A phenylalanine on a loop of the target sits amid the surface that this 64-residue minibinder covers, with a helix and several strands nearby. The target is a non-specific serine/threonine protein kinase from a flatworm.

Target sequence: MFMKFNTCREARSVIEQIALSLAAAESALQFEHRDLHWHNVLVRPTRQSKLRYRVGGVSYAVFTEGIQVTIIDFTVSRLCHEGNIVYVDMSESPEIFECEGDYQFDIYRIMRENNGNDWRPFHPSSNLYWLHYLMGKLLNETSYPRRDPDSQPVESELRALYDMVLAGDYNSATQLVSSSFYFDSCRIG

Starting binder: REIVFDVDPKNPSKTPEEVLEMLEEITEAVEEKAESDGETSEFLKSLIDFLQYLLEKVKEELKQ

Modelled complex:
Amino acid sequence: MFMKFNTCREARSVIEQIALSLAAAESALQFEHRDLHWHNVLVRPTRQSKLRYRVGGVSYAVFTEGIQVTIIDFTVSRLCHEGNIVYVDMSESPEIFECEGDYQFDIYRIMRENNGNDWRPFHPSSNLYWLHYLMGKLLNETSYPRRDPDSQPVESELRALYDMVLAGDYNSATQLVSSSFYFDSCRIG
Amino acid sequence: REIVFDVDPKNPSKTPEEVLEMLEEITEAVEEKAESDGETSEFLKSLIDFLQYLLEKVKEELKQ
Repeated sequence: MFMKFNTCREARSVIEQIALSLAAAESALQFEHRDLHWHNVLVRPTRQSKLRYRVGGVSYAVFTEGIQVTIIDFTVSRLCHEGNIVYVDMSESPEIFECEGDYQFDIYRIMRENNGNDWRPFHPSSNLYWLHYLMGKLLNETSYPRRDPDSQPVESELRALYDMVLAGDYNSATQLVSSSFYFDSCRIG
Repeated sequence: REIVFDVDPKNPSKTPEEVLEMLEEITEAVEEKAESDGETSEFLKSLIDFLQYLLEKVKEELKQ
């Protein structure tokens, strides 16, 4: 349930908050969301100018643009702590793999193909497919009516990242933020 | 949907008491992560809320 956006800088902030949230959770918990569709990302106003994330001992910061992201609905998520795994065996719910009509439904089939229908092991590339889906919604299906001198450069950088997220040799949100040139400016330690 | 807790092929299930202990340990680890990061991610807060929800569901099963 997204708020209405005005500027593409807000979209950039949302994308960065999602990527760094996923990366931080991957590094701490071997986390996969597994159902990160458009309605599971909430956006609300914040007075904070920056948010901080820690990914495997490295710190990042994101300018908020006055908005803060909350990721919700972990009912099919996977995580691990000290060898204890929490997950949902989605092989027992085959109907989700039969849905069509949106890229969301392709992602469930892609996850199943990549994990061989074995939902216990960690496959962090699923977080990259969901990030790519959300970027597609923000870049291709959302309008940003307020333009300023930064709008075209920001949009161009986001589209370059969008093209690279799946085309690059990244296997996780962690690898994306630690190894992509795009996130160097977010790194603070 | 049923959440599966620790499906090591050699130990395919846990008792509700074992699940409760595991969830408490995971929740504490996420809370410590959120505190050590300083500026709390809304993600970690949201995840803590979910883990606490799972804790309450398991506690209800123990009362049965």

All structures here are computed models, and every outcome is a prediction drawn from them, not a measurement. Each step makes substitutions in the template, the best binder so far, and is compared with it.

What happens when the binder's Glu2 goes to Gln, Asp37 to Gln and Phe50 to Ile? Glu2 only grazes the target, Asp37 rests against target Arg54, and Phe50 lies on target Phe74, the loop phenylalanine, and Thr75.

The step is predicted to impair binding severely, and no reliable complex emerges. Losing an aromatic ring beside target Phe74 may matter, but the three substitutions cannot be separated.

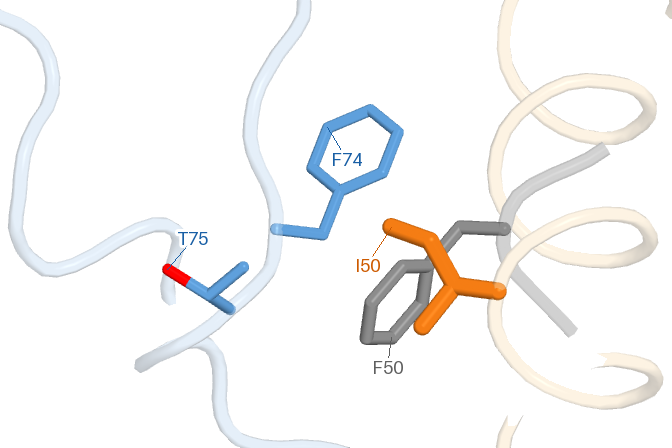
Phe50 to Ile by target Phe74 and Thr75, with the old side chain gray, the new one orange and target residues blue. These views use one predicted model apiece and draw its polar contacts as dashes; a bond that most other predictions lack is treated as absent in the text.

How does the binder take Val7 to Ser, Asp37 to Gln, Phe43 to Tyr and Leu47 to Met? Val7 is marginal and Asp37 meets target Arg54. In the second helix, Phe43 nestles among target Ser21, Ala25, Phe31, Ile71 and Phe74, while Leu47 touches target Phe74 and Leu79.

Computed binding goes down sharply, again without a trustworthy pose. A hydroxyl could be costly in the largely nonpolar pocket around Phe43, though this is only one candidate.

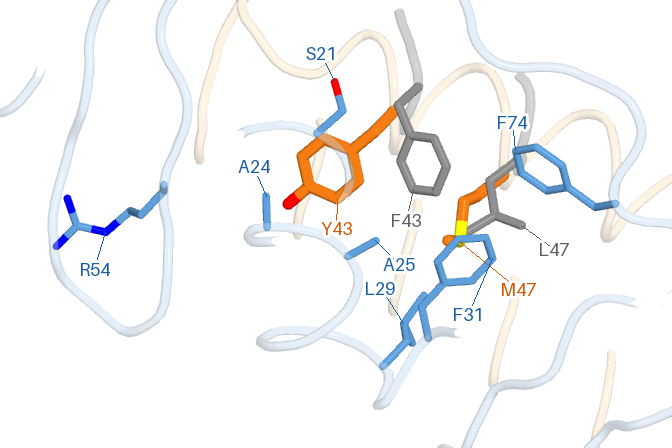
Phe43 to Tyr and Leu47 to Met, with target Ala25, Phe31 and Phe74 among the residues shown.

What does Asp37 to Gln do alone, at the loop position facing target Arg54?

It is predicted to be harmful, though less so than either combination. Gln37 still touches the arginine, but binder Lys33 loses its hydrogen bond to that residue's backbone. A short, negative side chain probably helps settle the loop between these positive neighbors.

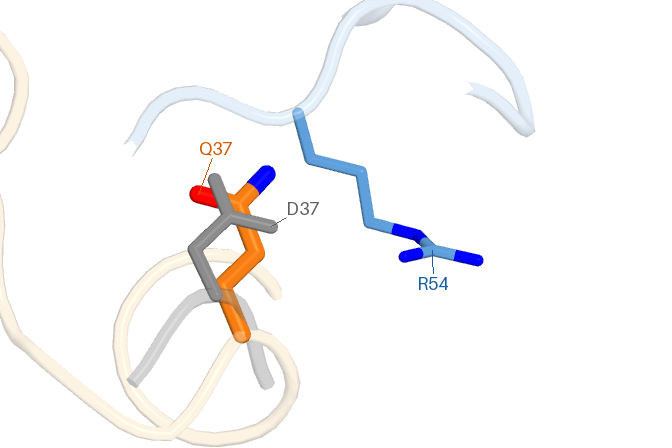
Asp37 to Gln beside target Arg54.

And Glu39 to Asp, shortening a loop residue that leans on target Arg52?

The prediction is essentially unchanged, and the template stays. Asp39 only skims the target, while binder Ile3 gains contact with target Val88. The longer reach of glutamate seems dispensable.

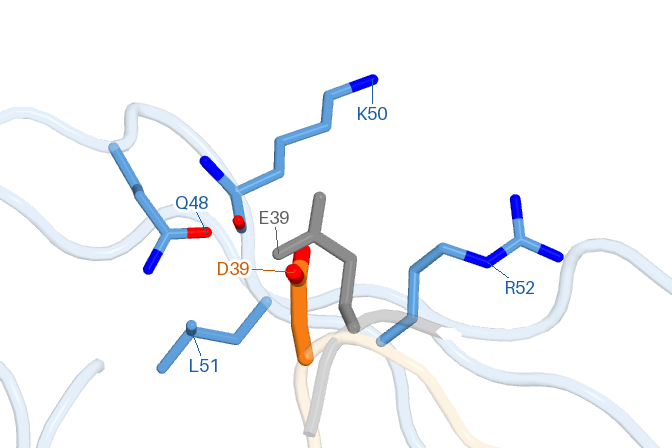
Glu39 to Asp near target Gln48, Leu51 and Arg52.

What follows from Phe5 to Tyr, Asp37 to Glu, Ser41 to Asp and Glu42 to Pro? Phe5 touches target Val86, Asp37 target Arg54, and Ser41 target Tyr53. Glu42, opening the second helix, forms a salt bridge with target Arg44 and meets target Gln68 and Thr70.

This variant comes out behind in the prediction. Asp41 keeps its partner, but Tyr5 disengages, Glu37 only brushes its arginine, and Pro42 retains just target Gln68. The binder's Asp6 and Lys33 also lose hydrogen bonds to the target backbone. These scattered losses seem to outweigh a new contact between binder Pro9 and target Arg120.

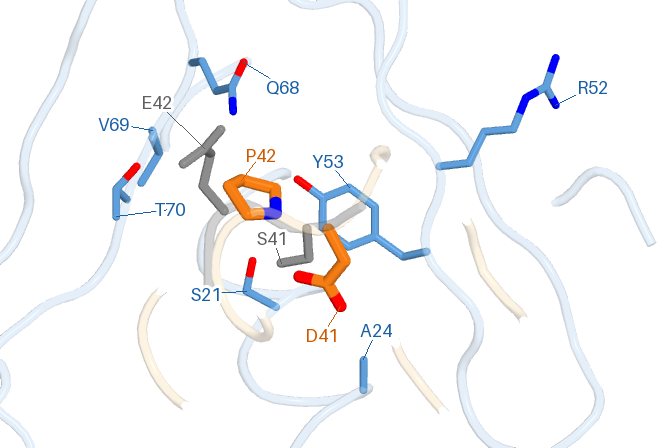
Glu42 to Pro and Ser41 to Asp near target Tyr53, Gln68 and Thr70.

How do Asp6 to Asn, Val7 to Ile and Glu39 to Leu fare? Asp6 pairs backbone to backbone with target Ile85, Val7 lightly touches target Tyr87 and Arg120, and Glu39 lies against target Arg52.

Together they are predicted to destabilize the complex. The binder's strand slides, so Asn6 pairs with target Tyr87 in place of binder Val4, and Ile7 meets target Val86. Leu39 finds no lasting partner, and the Lys33 hydrogen bond disappears. Either the strand or the loop could be responsible.

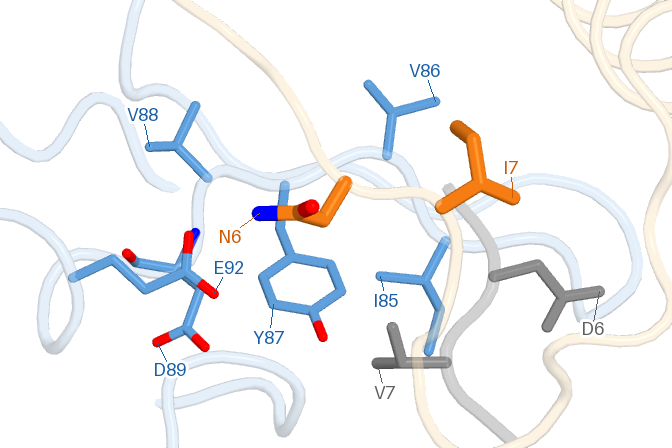
Asp6 to Asn and Val7 to Ile along target Ile85 to Asp89, with the old binder laid onto the new pose.

What about Lys33 to Phe? This first-helix lysine lies against target Ala28 and donates a hydrogen bond to the backbone of target Arg54.

Computed binding goes down. Phe33 keeps the alanine contact, but its ring cannot donate the bond, which suggests that the lysine's polar tip matters.

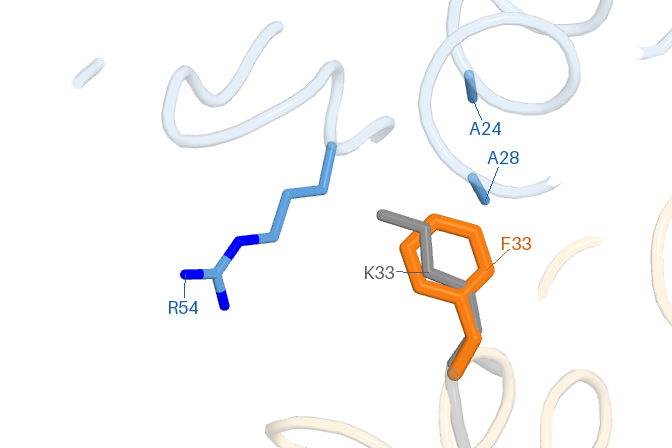
Lys33 to Phe near target Ala24, Ala28 and Arg54.

What is the effect of Phe50 to Arg, on the patch formed by target Phe74 and Thr75?

It is predicted to be very harmful, leaving no credible pose. This lone substitution implicates position 50 directly: a flexible, charged side chain is probably a poor cover for the target's ring.

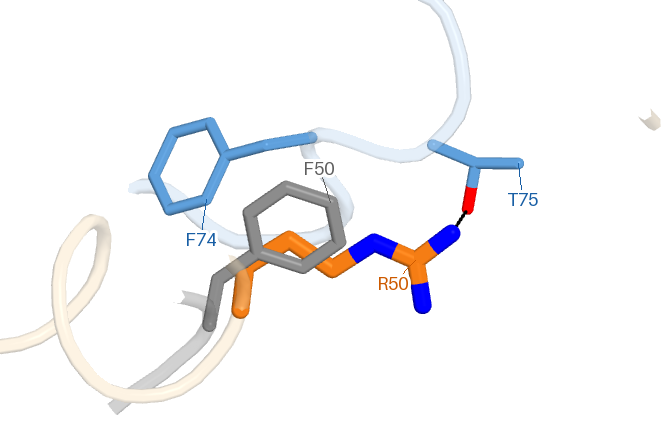
Phe50 to Arg beside target Phe74 and Thr75.

Where do Ile3 to Leu, Val4 to Asn, Asp37 to Asn and Glu42 to Ser lead? Ile3 grazes the target, Val4 pairs with the backbone of target Tyr87, Asp37 meets target Arg54, and Glu42 bridges to target Arg44.

The step is predicted to impair binding. Leu3 touches target Val88, Asn4 keeps the pairing, and Ser42 trades the salt bridge for hydrogen bonds to target Thr70 and the backbone of target Val69. Asn37, however, hardly reaches the arginine, and the Lys33 bond goes, making the loss of Asp37 a plausible cause.

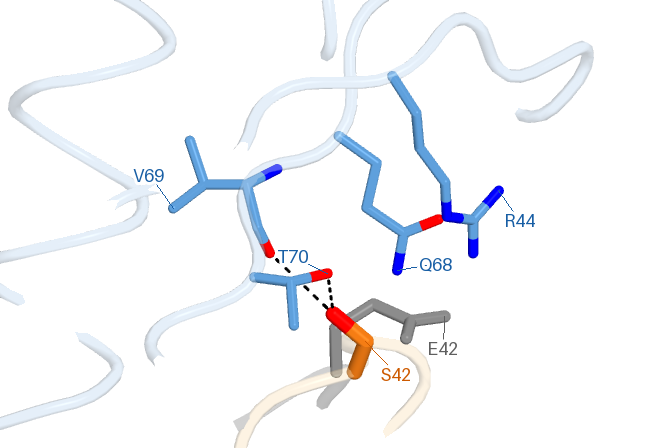
Glu42 to Ser among target Arg44, Gln68, Val69 and Thr70.

What if Val4 to Asn and Glu42 to Ser come with Thr27 to Val and Phe50 to Tyr? Val4 and Glu42 start with the contacts just described, Thr27 has no regular target partner, and Phe50 covers target Phe74 and Thr75.

This design comes out ahead in the prediction and becomes the template, with all four substitutions. Asn4 and Ser42 bond as in the previous step, Val27 stays clear of the target, and Tyr50 preserves the aromatic contact. With Asp37 intact, the serine's hydrogen bonds may now pay off, but no single substitution can claim the gain.

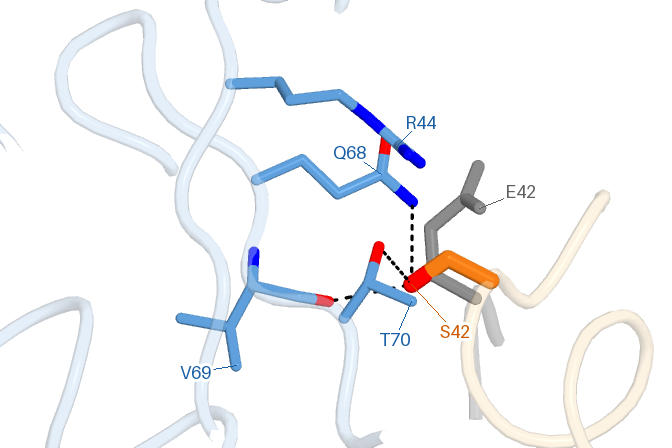
Glu42 to Ser, shown with target Arg44, Val69 and Thr70.

What does Leu44 to Phe do, at a second-helix position with no lasting target contact?

It is predicted to stabilize the complex and joins the template. Phe44 reaches Ala24, Ala25 and Ala28 on the target's helix. Their small side chains apparently leave room for a ring to cover surface that leucine misses.

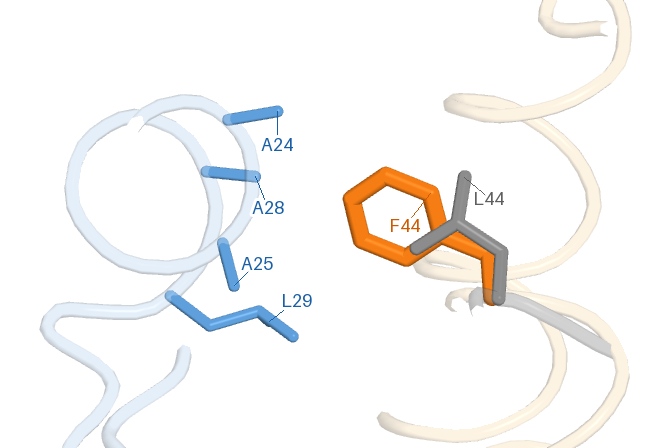
Leu44 to Phe by target Ala24, Ala25, Ala28 and Leu29.

How does this template respond to Arg1 to Ile, Gly38 to Tyr, Ser46 to Tyr and Tyr50 to Ser? Arg1 touches target Val76, and Gly38 skims target Arg52. Ser46 bonds to the backbone of target Ile71 and touches target Phe74, while Tyr50 covers target Phe74 and Thr75.

Computed binding falls steeply. Ile1 adds target Val88, but Tyr38 finds no partner. Tyr46 lies on target Thr70 and Ile72 without the serine's bond, and Ser50 keeps only target Phe74. The binder's Lys33, Thr40 and Ser41 also lose their holds on target Arg52 to Arg54. Removing the ring at 50 and adding bulk at 38 or 46 could each contribute.

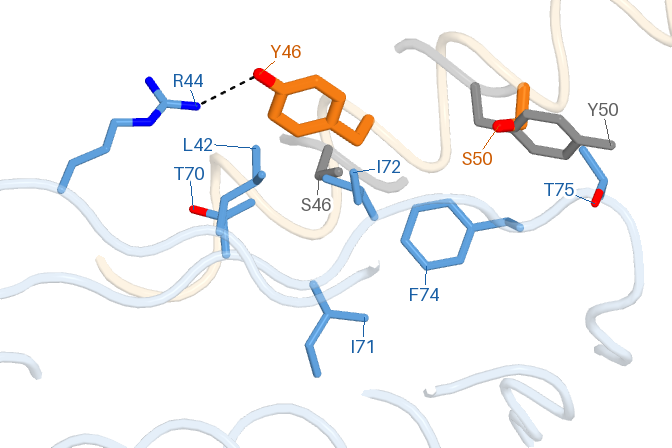
Ser46 to Tyr and Tyr50 to Ser near target Thr70, Ile72, Phe74 and Thr75.

Does Met22 to Ile matter, where the first helix meets target Asn84?

It is predicted to be harmless but no help, so the template stays. Ile22 keeps the contact, although binder Lys14 loses a hydrogen bond to the same asparagine. Either nonpolar side chain seems adequate.

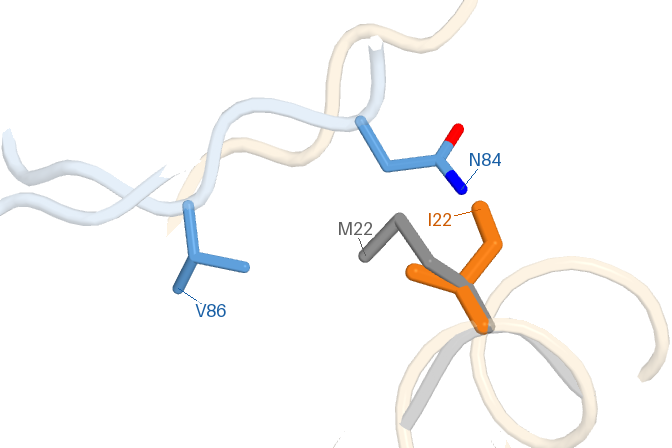
Met22 to Ile near target Asn84 and Val86.

What comes of Phe5 to Leu, Asp37 to Ala and Ser41 to Ala? Phe5 touches target Val86, Asp37 forms a salt bridge with target Arg54 in this template, and Ser41 rests on target Tyr53.

The variant comes out far behind in the prediction. Leu5 keeps its contact, but both alanines merely brush the target. The binder's Lys14 and Lys33 lose hydrogen bonds, and its Ser42 packs less against target Thr70. Stripping polar groups from the loop probably loosens it.

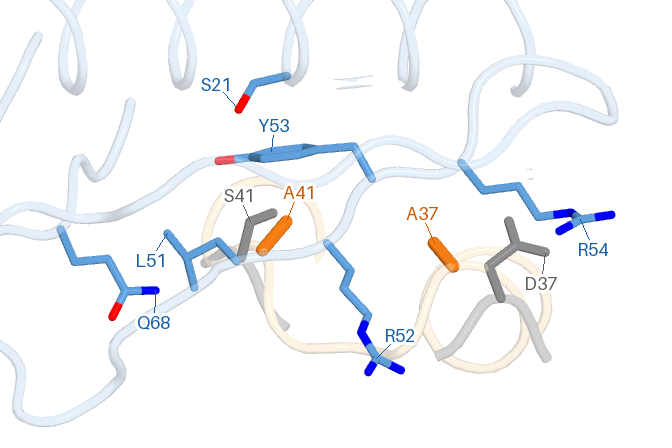
Ser41 to Ala and Asp37 to Ala along target Leu51 to Arg54.

What results from Asp6 to Lys, Met22 to Ile and Val30 to Ala? Asp6 pairs with the backbone of target Ile85 and bridges to target Arg120. Met22 touches target Asn84, and Val30 touches target Leu29.

The step is predicted to improve binding, and all three substitutions are kept. The strand slides: Lys6 pairs with target Tyr87, touches target Asp89 and forms a salt bridge with target Glu92, while binder Asp8 takes over at target Ile85 and Arg120. Ile22 holds its contact, whereas Asn4, Phe5 and Ala30 lose theirs. In the binder's loop, Asp37 and Gly38 gain hydrogen bonds to target Arg52 and Tyr53. A similar slide with Asn6 accompanies a predicted loss, so charge matching may be the difference, though Lys6 is never tried alone.

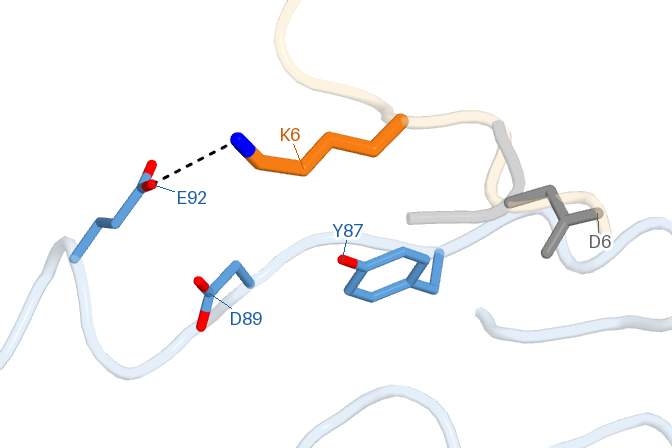
Asp6 to Lys by target Tyr87, Asp89 and Glu92, with the old binder laid onto the new pose.

This design is the best overall, with a confidently modeled interface and predicted binding far above the start.

Final binder: REINFKVDPKNPSKTPEEVLEILEEIVEAAEEKAESDGETSSFFKSLIDYLQYLLEKVKEELKQ

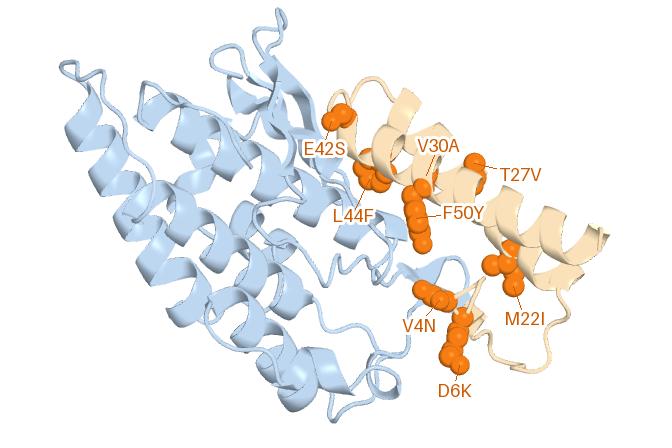
The final complex, with the target pale blue, the binder pale orange and side chains that differ from the start as orange spheres.

The predictions favor a nonpolar, aromatic face on the binder's second helix: Phe43 in the pocket by target Phe31 and Phe74, Phe44 over the target's helical alanines, Leu47 by target Leu79, and Phe or Tyr at 50 on target Phe74 and Thr75. Beside it, the binder's small Ser42 and Ser46 supply hydrogen bonds to the stretch from target Val69 to Ile71.

At the edges, the models favor backbone pairing and matched charges. The binder's Lys33, Asp37 and the loop through Ser41 hold target Arg52 to Arg54, while its Lys6 and Asp8 pair with the target's strand and meet target Glu92 and Arg120. Binder positions 22 and 39 tolerate conservative changes. The predictions argue against replacing Asp37, removing the hydrogen-bond donor at 33 or losing the ring at 50 and, less certainly because other substitutions come along, against a hydroxyl at 43 or bulk at 38 and 46.